The target was the carboxypeptidase regulatory-like domain-containing protein from Hydrogenophaga.

Target sequence: MPPFLSRPAARWAPVLLTGALAWPGLSSAHSLLLVCQPAADNMVQCKGEFSDGSDAAGMAVSVKAYDERVLAKGTLGGDSTWRFHPPEGEYFVRLEDGGEHSVEVDHTDVKP

Starting antibody Fv, numbered sequentially along each chain: VH: QITLKESGPTLVKPTQTLTLTCTVSGFSLTKYDVHWIRQPPGKALEWLGVIYKTGATDYNAAFMSRLTITKDNSKNQVVLTMNNMDPVDTATYYCARSEEFNSDDTYWGQGTLVTVSS VL: DIQMTQSPSSLSASVGDRVTITCKASQDVGQFVAWYQQKPGKAPKLLIYDGSKRATGVPDRFSGSGYGTDFTFTISSLQPEDIATYFCQQDVMAPYTFGQGTKLEIK

Folding the sequences together gives this model.
Amino acid sequence: MPPFLSRPAARWAPVLLTGALAWPGLSSAHSLLLVCQPAADNMVQCKGEFSDGSDAAGMAVSVKAYDERVLAKGTLGGDSTWRFHPPEGEYFVRLEDGGEHSVEVDHTDVKP
Amino acid sequence: QITLKESGPTLVKPTQTLTLTCTVSGFSLTKYDVHWIRQPPGKALEWLGVIYKTGATDYNAAFMSRLTITKDNSKNQVVLTMNNMDPVDTATYYCARSEEFNSDDTYWGQGTLVTVSS
Amino acid sequence: DIQMTQSPSSLSASVGDRVTITCKASQDVGQFVAWYQQKPGKAPKLLIYDGSKRATGVPDRFSGSGYGTDFTFTISSLQPEDIATYFCQQDVMAPYTFGQGTKLEIK
């Protein structure tokens, strides 16, 4: 009885992606989250929040070149969002609280 | 103790090139940006430009055709070069350390008056 | 460039008076306004940053408020040592522009 499974199927068994190293109960409940998406008028809109669901309204946000030049900055509004005109070339968006929390989104991760 | 000190000529003739040195102490130029600001007598402060910790620069567009900011991290020196000086460029020139958002970590030099006169 | 328009250009007040200085930005700067004190012959000293945060060591009679385009700096009870020129600055977008200053005198 020949098995039908001996073809050169590029199908591997992807079910073993258990790479989450975070345990429930770690003291990192206040991680910043940042998502940036294209918006109307050739803008980018970013939204921030903490991993425990608390909002990040009023937090500092900046757009930087890879050499750390500041291209734009602002604050998250009451809806925890902020919009900017994307610069040409490479950049990243940085959300931070001026202390221990920061997160960055590369321009290549700005996706619908 | 964090300090910044501007040094260089106090009198420059029109068309000459001004070179000012900001000597810093108490912090590393590899970790902090340094700005140049000037103040004409009795007038508003004018931001000239910044050299970032990485060595990258940004200039006020009004000055960028004749303004260069460089630094030597090992000598703790930031250098402002401004070509083609004119009497309207008479001002007190300051260097300052600031993070990208103003904070308690903002420090100014004492300033140096540069007079441009024939 | 963002223009910072400061009012008044000068004022004279008595010890104990409440002093108010305003600054208007030509476009939205969020909270990114700083207030500086400058005494004759000295570099500017930061008093207020992010619109309302008092720098370390600054007396609580100094305060700031505002968001967007309209900002206010207040000295709640004027003291003799408060004779200075005061400047606002936006630090959201280069060139980081300053107001023209307010010269404060004690009569």
């Amino acid at each position: 009885m020949p098995p039908f499974l001996s073809r050169p199927a590029a199908r591997w068994a992807p079910v073993l992606l258990t790479g989450a190293l975070a345990w429930p109960g770690l003291s990192s409940a206040h991680s910043l989250l940042l998502v940036c998406q294209p918006a109307a008028d050739n803008m980018v809109q970013c939204k921030g929040e903490f991993s425990d669901g608390s909002d990040a309204a009023g937090m500092a946000v900046s757009v930087k070149a890879y050499d750390e030049r500041v291209l734009a900055k602002g604050t998250l509004g009451g809806d925890s969002t902020w919009r900017f005109h994307p610069p040409e070339g490479e950049y990243f968006v940085r959300l931070e609280d001026g202390g221990e929390h920061s997160v960055e989104v590369d321009h290549t991760d700005v996706k619908p | 103790q964090i300090t910044l000190k501007e040094s260089g000529p106090t009198l420059v003739k029109p068309t000459q090139t001004l070179t000012l040195t900001c000597t810093v102490s108490g912090f590393s130029l590899t970790k902090y940006d340094v700005h140049w600001i000037r103040q004409p007598p009795g007038k508003a402060l004018e931001w000239l430009g910044v050299i970032y910790k990485t060595g990258a620069t940004d200039y006020n567009a009004a000055f960028m055709s004749r303004l260069t900011i460089t630094k030597d991290n090992s000598k703790n020196q930031v250098v402002l070069t401004m070509n083609n000086m004119d009497p309207v460029d008479t001002a007190t020139y300051y260097c300052a350390r600031s993070e990208e958002f103003n904070s308690d970590d903002t420090y100014w030099g004492q300033g140096t008056l540069v007079t441009v006169s024939s | 460039d963002i223009q910072m328009t400061q009012s008044p250009s000068s004022l004279s007040a008595s010890v104990g008076d409440r002093v108010t200085i305003t600054c208007k930005a030509s476009q939205d700067v969020g909270q990114f306004v700083a207030w500086y004190q400058q005494k004759p012959g000295k570099a500017p000293k930061l008093l207020i940053y992010d619109g309302s945060k008092r720098a370390t060591g600054v007396p609580d009679r100094f305060s700031g408020s505002g968001y967007g385009t309209d900002f206010t700096f207040t000295i709640s009870s004027l003291q003799p040592e408060d004779i200075a020129t005061y400047f606002c600055q936006q630090d959201v977008m280069a060139p980081y522009t300053f107001g023209q200053g307010t010269k404060l005198e004690i009569k």

All structures and outcomes here came from comparing predicted complexes, and none was measured.

## Mutant 1

Heavy-chain Thr54Asn + light-chain Asp91Lys replaced a threonine that touched target Asp67 and Glu68 and an aspartate salt-bridged to target Lys73. Versus the parent sequence, initially the starting design, this was predicted to be a far weaker binder. No reliable pose emerged, but turning a salt bridge into two facing lysines plausibly contributed.

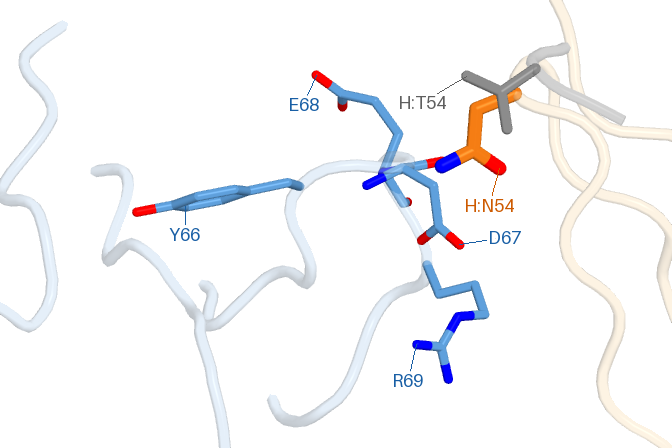
Heavy-chain Thr54Asn overlaid on the parent pose near target Tyr66, Asp67, Glu68 and Arg69, with the old side chain gray, the new one orange and the target blue. The close-ups each come from a single predicted structure, whose polar contacts are dashed; a bond that most other predictions lack is treated as absent in the text.

## Mutant 2

Heavy-chain Lys53Leu + Thr54Ser + Glu100Gly came with light-chain Gln31Glu. Lys53 had no stable partner, Thr54 touched target Asp67 and Glu68, Glu100 formed a salt bridge with target Lys64, and Gln31 rested on target Thr75. With these installed, predicted binding was far poorer. The antibody could not be placed confidently; losing the salt bridge and loosening CDR-H3 with glycine were possible causes.

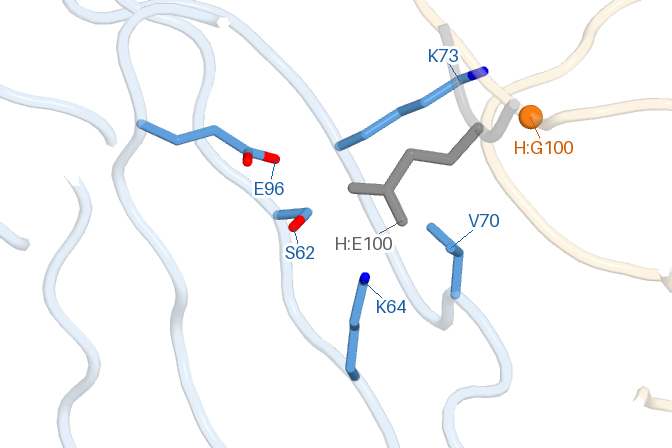
Heavy-chain Glu100Gly with target Ser62, Lys64, Val70, Lys73 and Glu96.

## Mutant 3

Heavy-chain Asp58Leu + light-chain Val92His changed residues lying against target Arg69 and Lys73, respectively. Predicted affinity increased, and this became the parent sequence. Leu58 only grazed target Arg69 and Val70, while His92 hydrogen-bonded to the target Lys73 backbone through both its backbone and its side chain. Those bonds may have outweighed lost light-chain contacts with target Thr75, although neither mutation was tested alone.

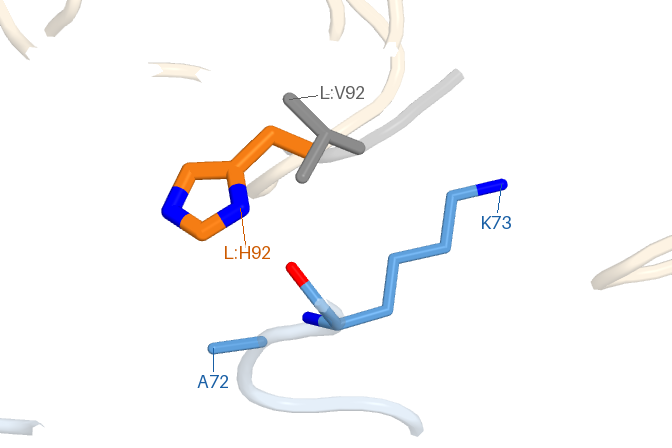
Light-chain Val92His with target Ala72 and Lys73.

## Mutant 4

Heavy-chain Thr54His + Glu100Tyr replaced the threonine bonded to the target Asp67 backbone and the glutamate paired with target Lys64. Versus the parent sequence, this was modelled as a much weaker binder. Its pose was uncertain. Tyrosine could not supply the negative charge, and either ring may have been too bulky.

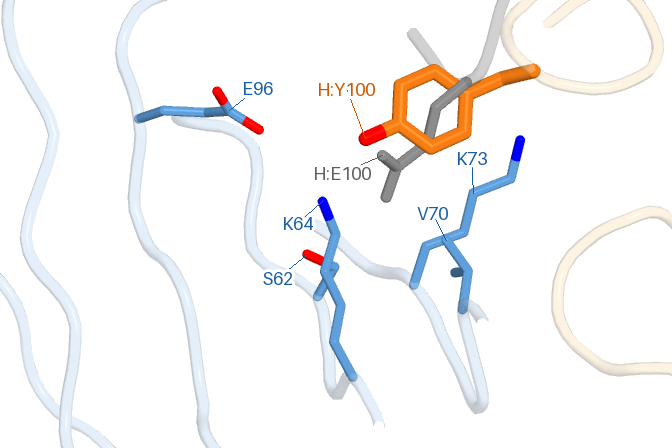
Heavy-chain Glu100Tyr with target Ser62, Lys64, Val70, Lys73 and Glu96.

## Mutant 5

Heavy-chain Ala56Ser added a hydroxyl to a CDR-H2 residue resting on target Asp67. With it installed, predicted binding was about equivalent, and the parent sequence stayed. Ser56 kept the contact and hydrogen-bonded to the Asp67 backbone, perhaps only repaying the cost of stripping water from the hydroxyl.

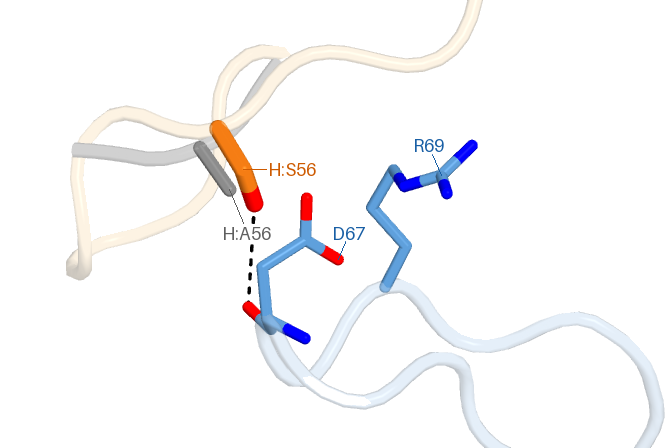
Heavy-chain Ala56Ser with target Asp67 and Arg69.

## Mutant 6

Light-chain Phe32Met replaced a CDR-L1 ring lying across target Lys73, Gly74 and Thr75. Computed affinity rose, and the mutation was carried forward. Met32 touched target Lys73 and Gly74, and light-chain Gln31 regained its contact with target Thr75. A flexible side chain probably fitted this strand better than a rigid ring.

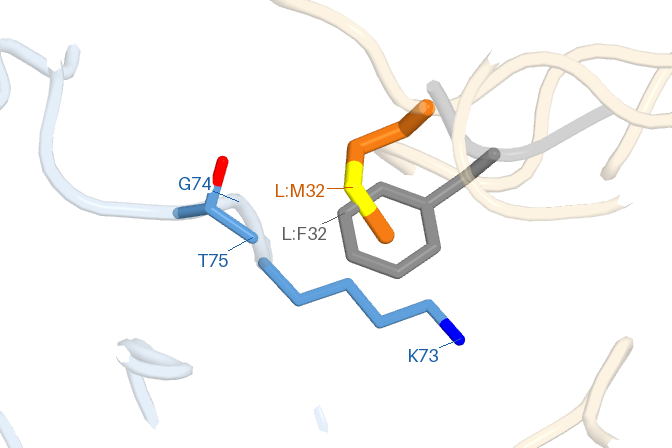
Light-chain Phe32Met with target Lys73, Gly74 and Thr75.

## Mutant 7

Heavy-chain Ser28Asp + Thr54Ser accompanied light-chain Met32Phe + His92Tyr. Ser28 had no lasting contact, Thr54 met target Asp67 and Glu68, and Met32 and His92 both engaged target Lys73. Versus the parent sequence, this was predicted to bind far more weakly. Asp28 and Ser54 held no contacts, and Phe32 touched target Lys73 and Gly74. Tyr92 lay against target Ala72 and Lys73 without histidine's hydrogen bonds, a likely cost alongside the reversal at position 32.

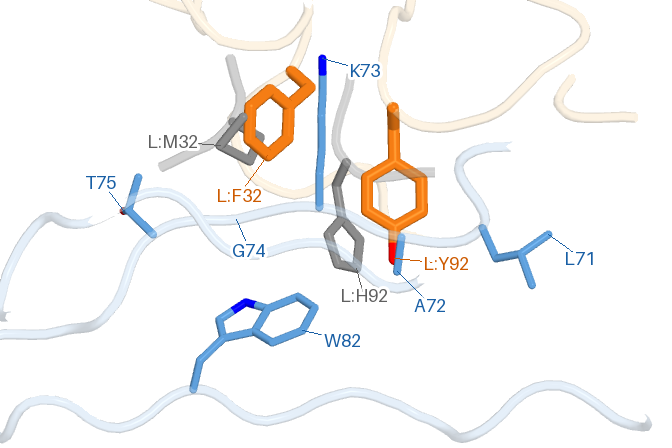
Light-chain His92Tyr + Met32Phe with target Leu71 through Thr75 and Trp82.

## Mutant 8

Heavy-chain Tyr52Val + Ala56Asp altered CDR-H2. Tyr52 had covered target Arg69 and Val70 and bonded to the Val70 backbone, while Ala56 touched target Asp67 and Arg69. With both installed, the modelled binder was greatly inferior. It adopted a different pose in which both new residues only brushed the target. Losing the ring and placing an acid beside target Asp67 could each have contributed.

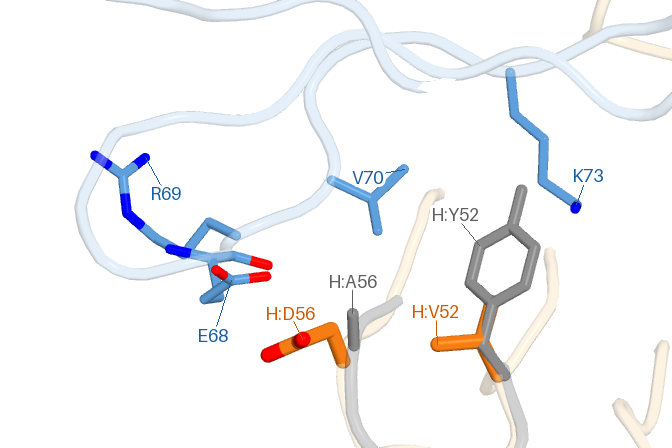
Heavy-chain Tyr52Val + Ala56Asp with target Glu68, Arg69, Val70 and Lys73, the parent overlaid on the new pose.

## Mutant 9

Heavy-chain Tyr52Trp enlarged the ring over target Arg69 and Val70. Predicted affinity decreased relative to the parent sequence. Trp52 retained the packing but lost the hydrogen bond to Val70, and its larger ring may have fitted the loop less comfortably.

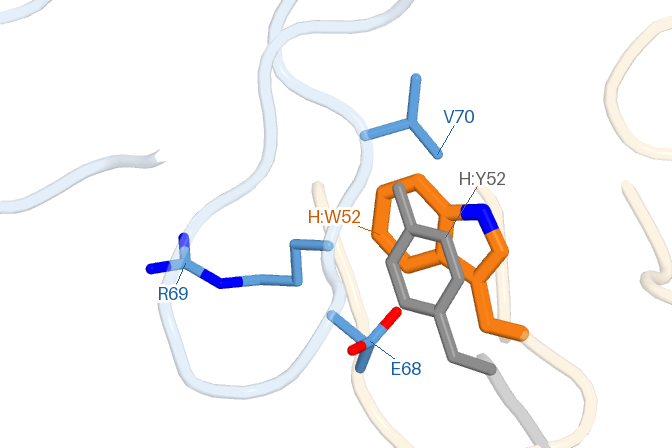
Heavy-chain Tyr52Trp with target Glu68, Arg69 and Val70.

## Mutant 10

Heavy-chain Phe101Trp changed a CDR-H3 residue that by now only skimmed target Lys73. Versus the parent sequence, it was predicted to bind about equally well and was not kept. Trp101 made a backbone hydrogen bond to Lys73, possibly offset by the loss of the bond between heavy-chain Thr54 and target Asp67.

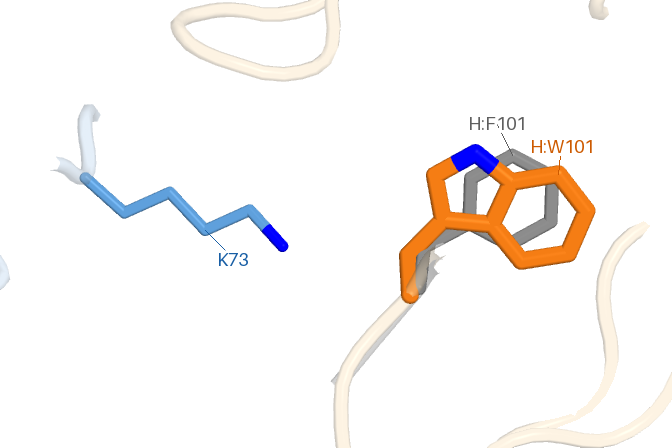
Heavy-chain Phe101Trp with target Lys73.

## Mutant 11

Heavy-chain Thr54Ser removed a methyl group from the residue that touched target Glu68 and bonded to the Asp67 backbone. With it installed, computed binding was about equivalent, and threonine stayed. Ser54 scarcely reached Asp67, suggesting that these contacts mattered little and that this mutation alone did not explain mutants 2 and 7.

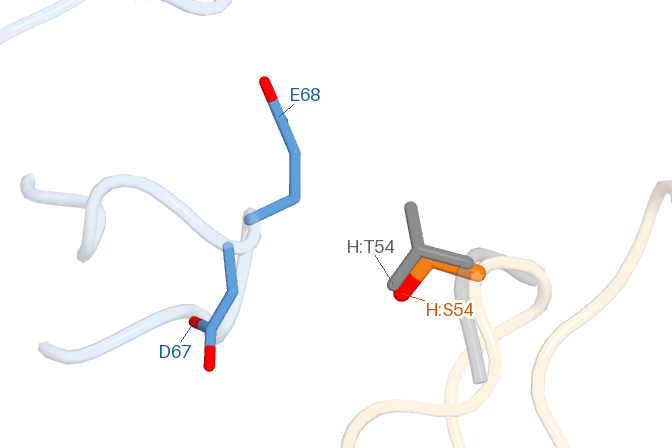
Heavy-chain Thr54Ser with target Asp67 and Glu68.

## Mutant 12

Heavy-chain Tyr52Phe removed the hydroxyl bonded to the target Val70 backbone. Predicted affinity roughly matched that of the parent sequence, which was retained. Phe52 still covered target Arg69 and Val70, while contacts elsewhere were both gained and lost. The hydroxyl thus seemed dispensable, pointing to size or shape as tryptophan's problem.

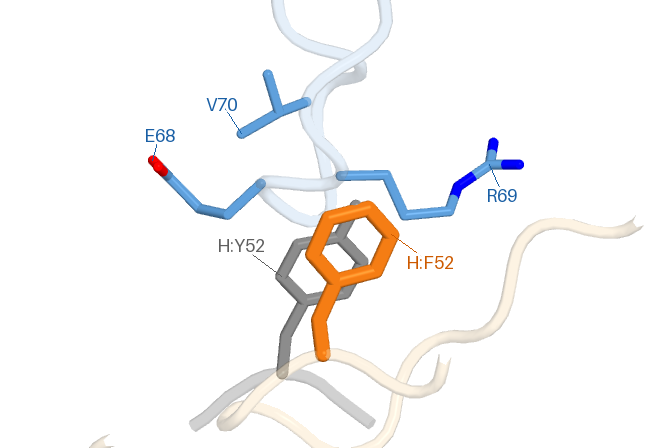
Heavy-chain Tyr52Phe with target Glu68, Arg69 and Val70.

## Mutant 13

Heavy-chain Thr57Glu + light-chain Tyr96Ile changed residues in glancing contact with target Arg69 and Val70, respectively. Versus the parent sequence, this was computed to be a far weaker binder. Glu57 still grazed Arg69, Ile96 made no stable contact, and heavy-chain Thr54 lost its hydrogen bond. These small changes did not explain so large a drop.

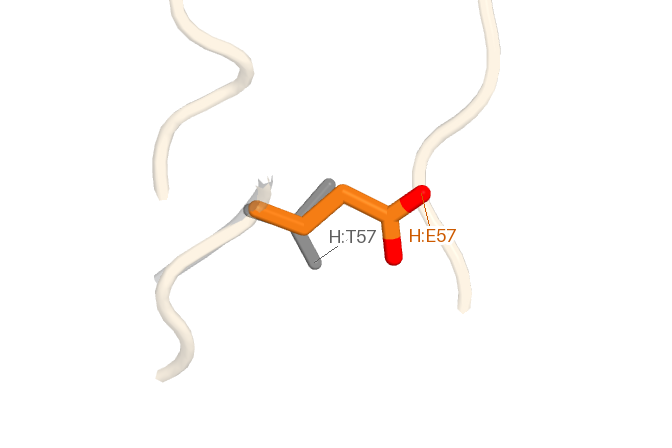
Heavy-chain Thr57Glu, with no target residue near enough to draw.

## Mutant 14

Heavy-chain Tyr52Asp exchanged the ring over target Arg69 and Val70 for a short acid. With it installed, predicted binding was far inferior. The pose shifted, Asp52 only brushed target Glu68, and neighbouring CDR-H2 contacts disappeared. Lost packing, perhaps with repulsion from target Asp67 and Glu68, was the likely cause.

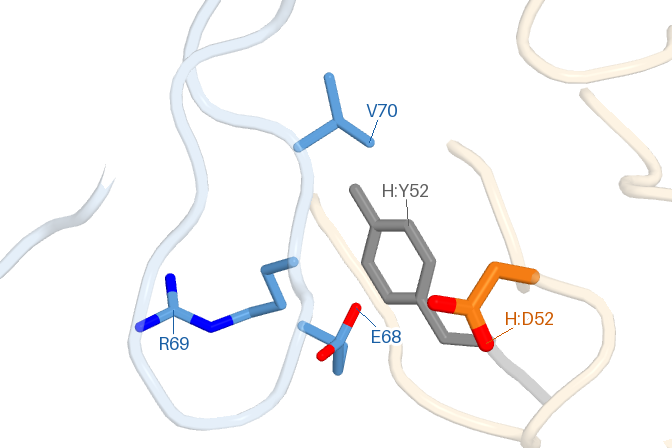
Heavy-chain Tyr52Asp with target Glu68, Arg69 and Val70.

## Mutant 15

Light-chain Met93Ile changed a CDR-L3 residue that hardly reached target Leu71. Modelled affinity was about unchanged, and the mutation was not kept. Ile93 rested on target Ala72, apparently trading one minor hydrophobic contact for another.

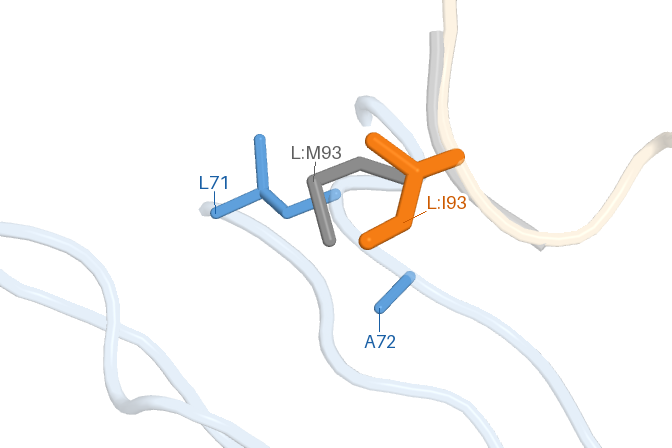
Light-chain Met93Ile with target Leu71 and Ala72.

## Mutant 16

Heavy-chain Phe101Trp + Asn102Ser + Ser103Arg came with light-chain Gly51Ala. Phe101 had skimmed target Lys73, and the others had no persistent contacts. Versus the parent sequence, this was predicted to be the stronger binder, and all four mutations were carried forward.

Trp101 now lay against target Ala60, Val61, Lys73 and Gly74 and hydrogen-bonded to target Glu96, while the other three still did not engage the target. Since Phe101Trp alone had been neutral, one or more of them may have helped seat the indole across the target's strands.

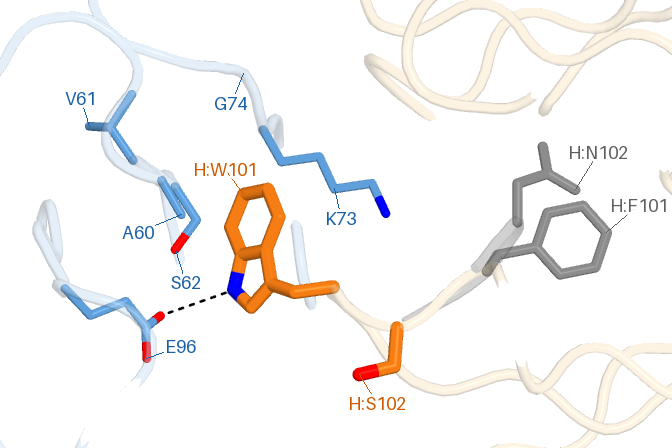
Heavy-chain Phe101Trp + Asn102Ser with target Ala60, Val61, Ser62, Lys73, Gly74 and Glu96, the parent overlaid on the new pose.

## Mutant 17

Heavy-chain Thr57Trp + Trp101Ile accompanied light-chain Met32Tyr + His92Glu. Thr57 had grazed target Arg69, and the other three all contacted target Lys73, with Trp101 also bonded to target Glu96. With these installed, expected binding was far poorer. No dependable pose was found, though disturbing so much around Lys73 was a plausible reason.

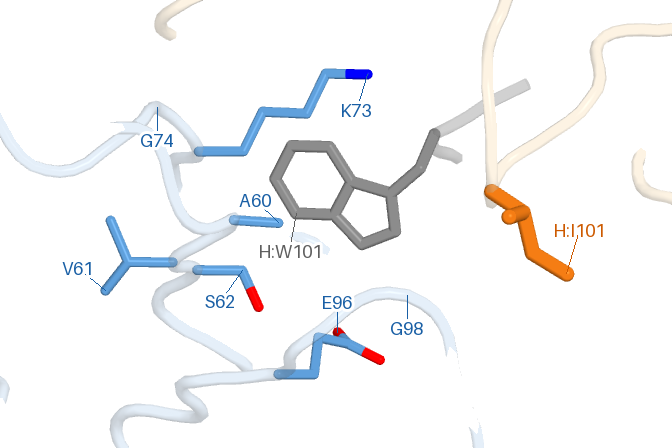
Heavy-chain Trp101Ile overlaid on the parent pose near target Ala60, Val61, Ser62, Lys73, Gly74, Glu96 and Gly98.

## Mutant 18

Heavy-chain Ser28Asp came with light-chain Met32Val + Lys53Asn + His92Ala. Ser28 and Lys53 had no stable contacts, Met32 touched target Lys73 and Gly74, and His92 bonded to the Lys73 backbone. Predicted affinity fell sharply relative to the parent sequence. Asp28 and Asn53 remained unengaged, Val32 no longer reached Gly74, and Ala92 kept only the bond between backbones. The two shortened contact residues were the likeliest contributors.

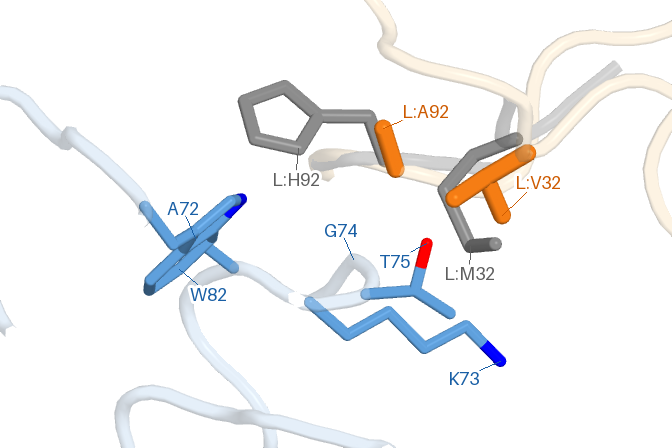
Light-chain His92Ala + Met32Val with target Ala72, Lys73, Gly74, Thr75 and Trp82.

## What the predictions favored

Mutant 16 was the best design and was predicted to bind far better than the start. It carried heavy-chain Asp58Leu + Phe101Trp + Asn102Ser + Ser103Arg and light-chain Phe32Met + Gly51Ala + Val92His.

Final sequence: VH: QITLKESGPTLVKPTQTLTLTCTVSGFSLTKYDVHWIRQPPGKALEWLGVIYKTGATLYNAAFMSRLTITKDNSKNQVVLTMNNMDPVDTATYYCARSEEWSRDDTYWGQGTLVTVSS VL: DIQMTQSPSSLSASVGDRVTITCKASQDVGQMVAWYQQKPGKAPKLLIYDASKRATGVPDRFSGSGYGTDFTFTISSLQPEDIATYFCQQDHMAPYTFGQGTKLEIK

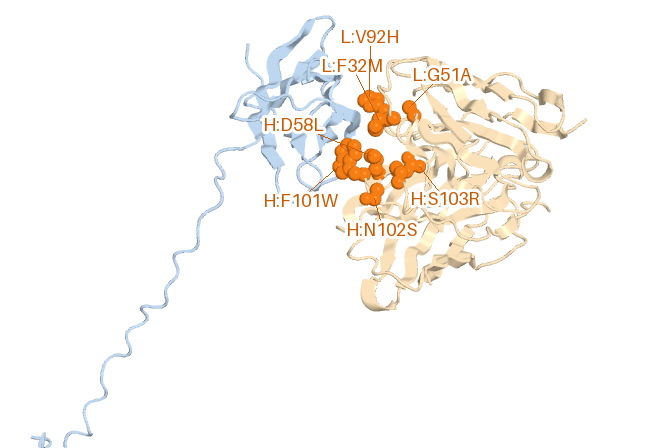
The whole final complex, with the target pale blue, the antibody pale orange and the mutated side chains as orange spheres.

The predictions favored a binder that surrounded target Lys73. The light chain supplied an acid at 91 for the salt bridge, histidine at 92 to bond with the target backbone, and flexible methionine at 32. The heavy chain supplied an acid at 100 facing target Lys64 and tryptophan at 101, which reached target Ala60, Val61 and Glu96 only with its accompanying mutations. Of these preferences, only methionine's benefit was isolated by a single mutation.

Over target Arg69 and Val70, the predictions favored tyrosine or phenylalanine at heavy-chain 52 and disfavored tryptophan or aspartate. Conservative changes at heavy-chain 54 and 56 and light-chain 93 made little difference. The combinations to avoid were those that removed either salt bridge, replaced light-chain His92, put an acid beside target Asp67 and Glu68, or paired heavy-chain Thr57Glu with light-chain Tyr96Ile.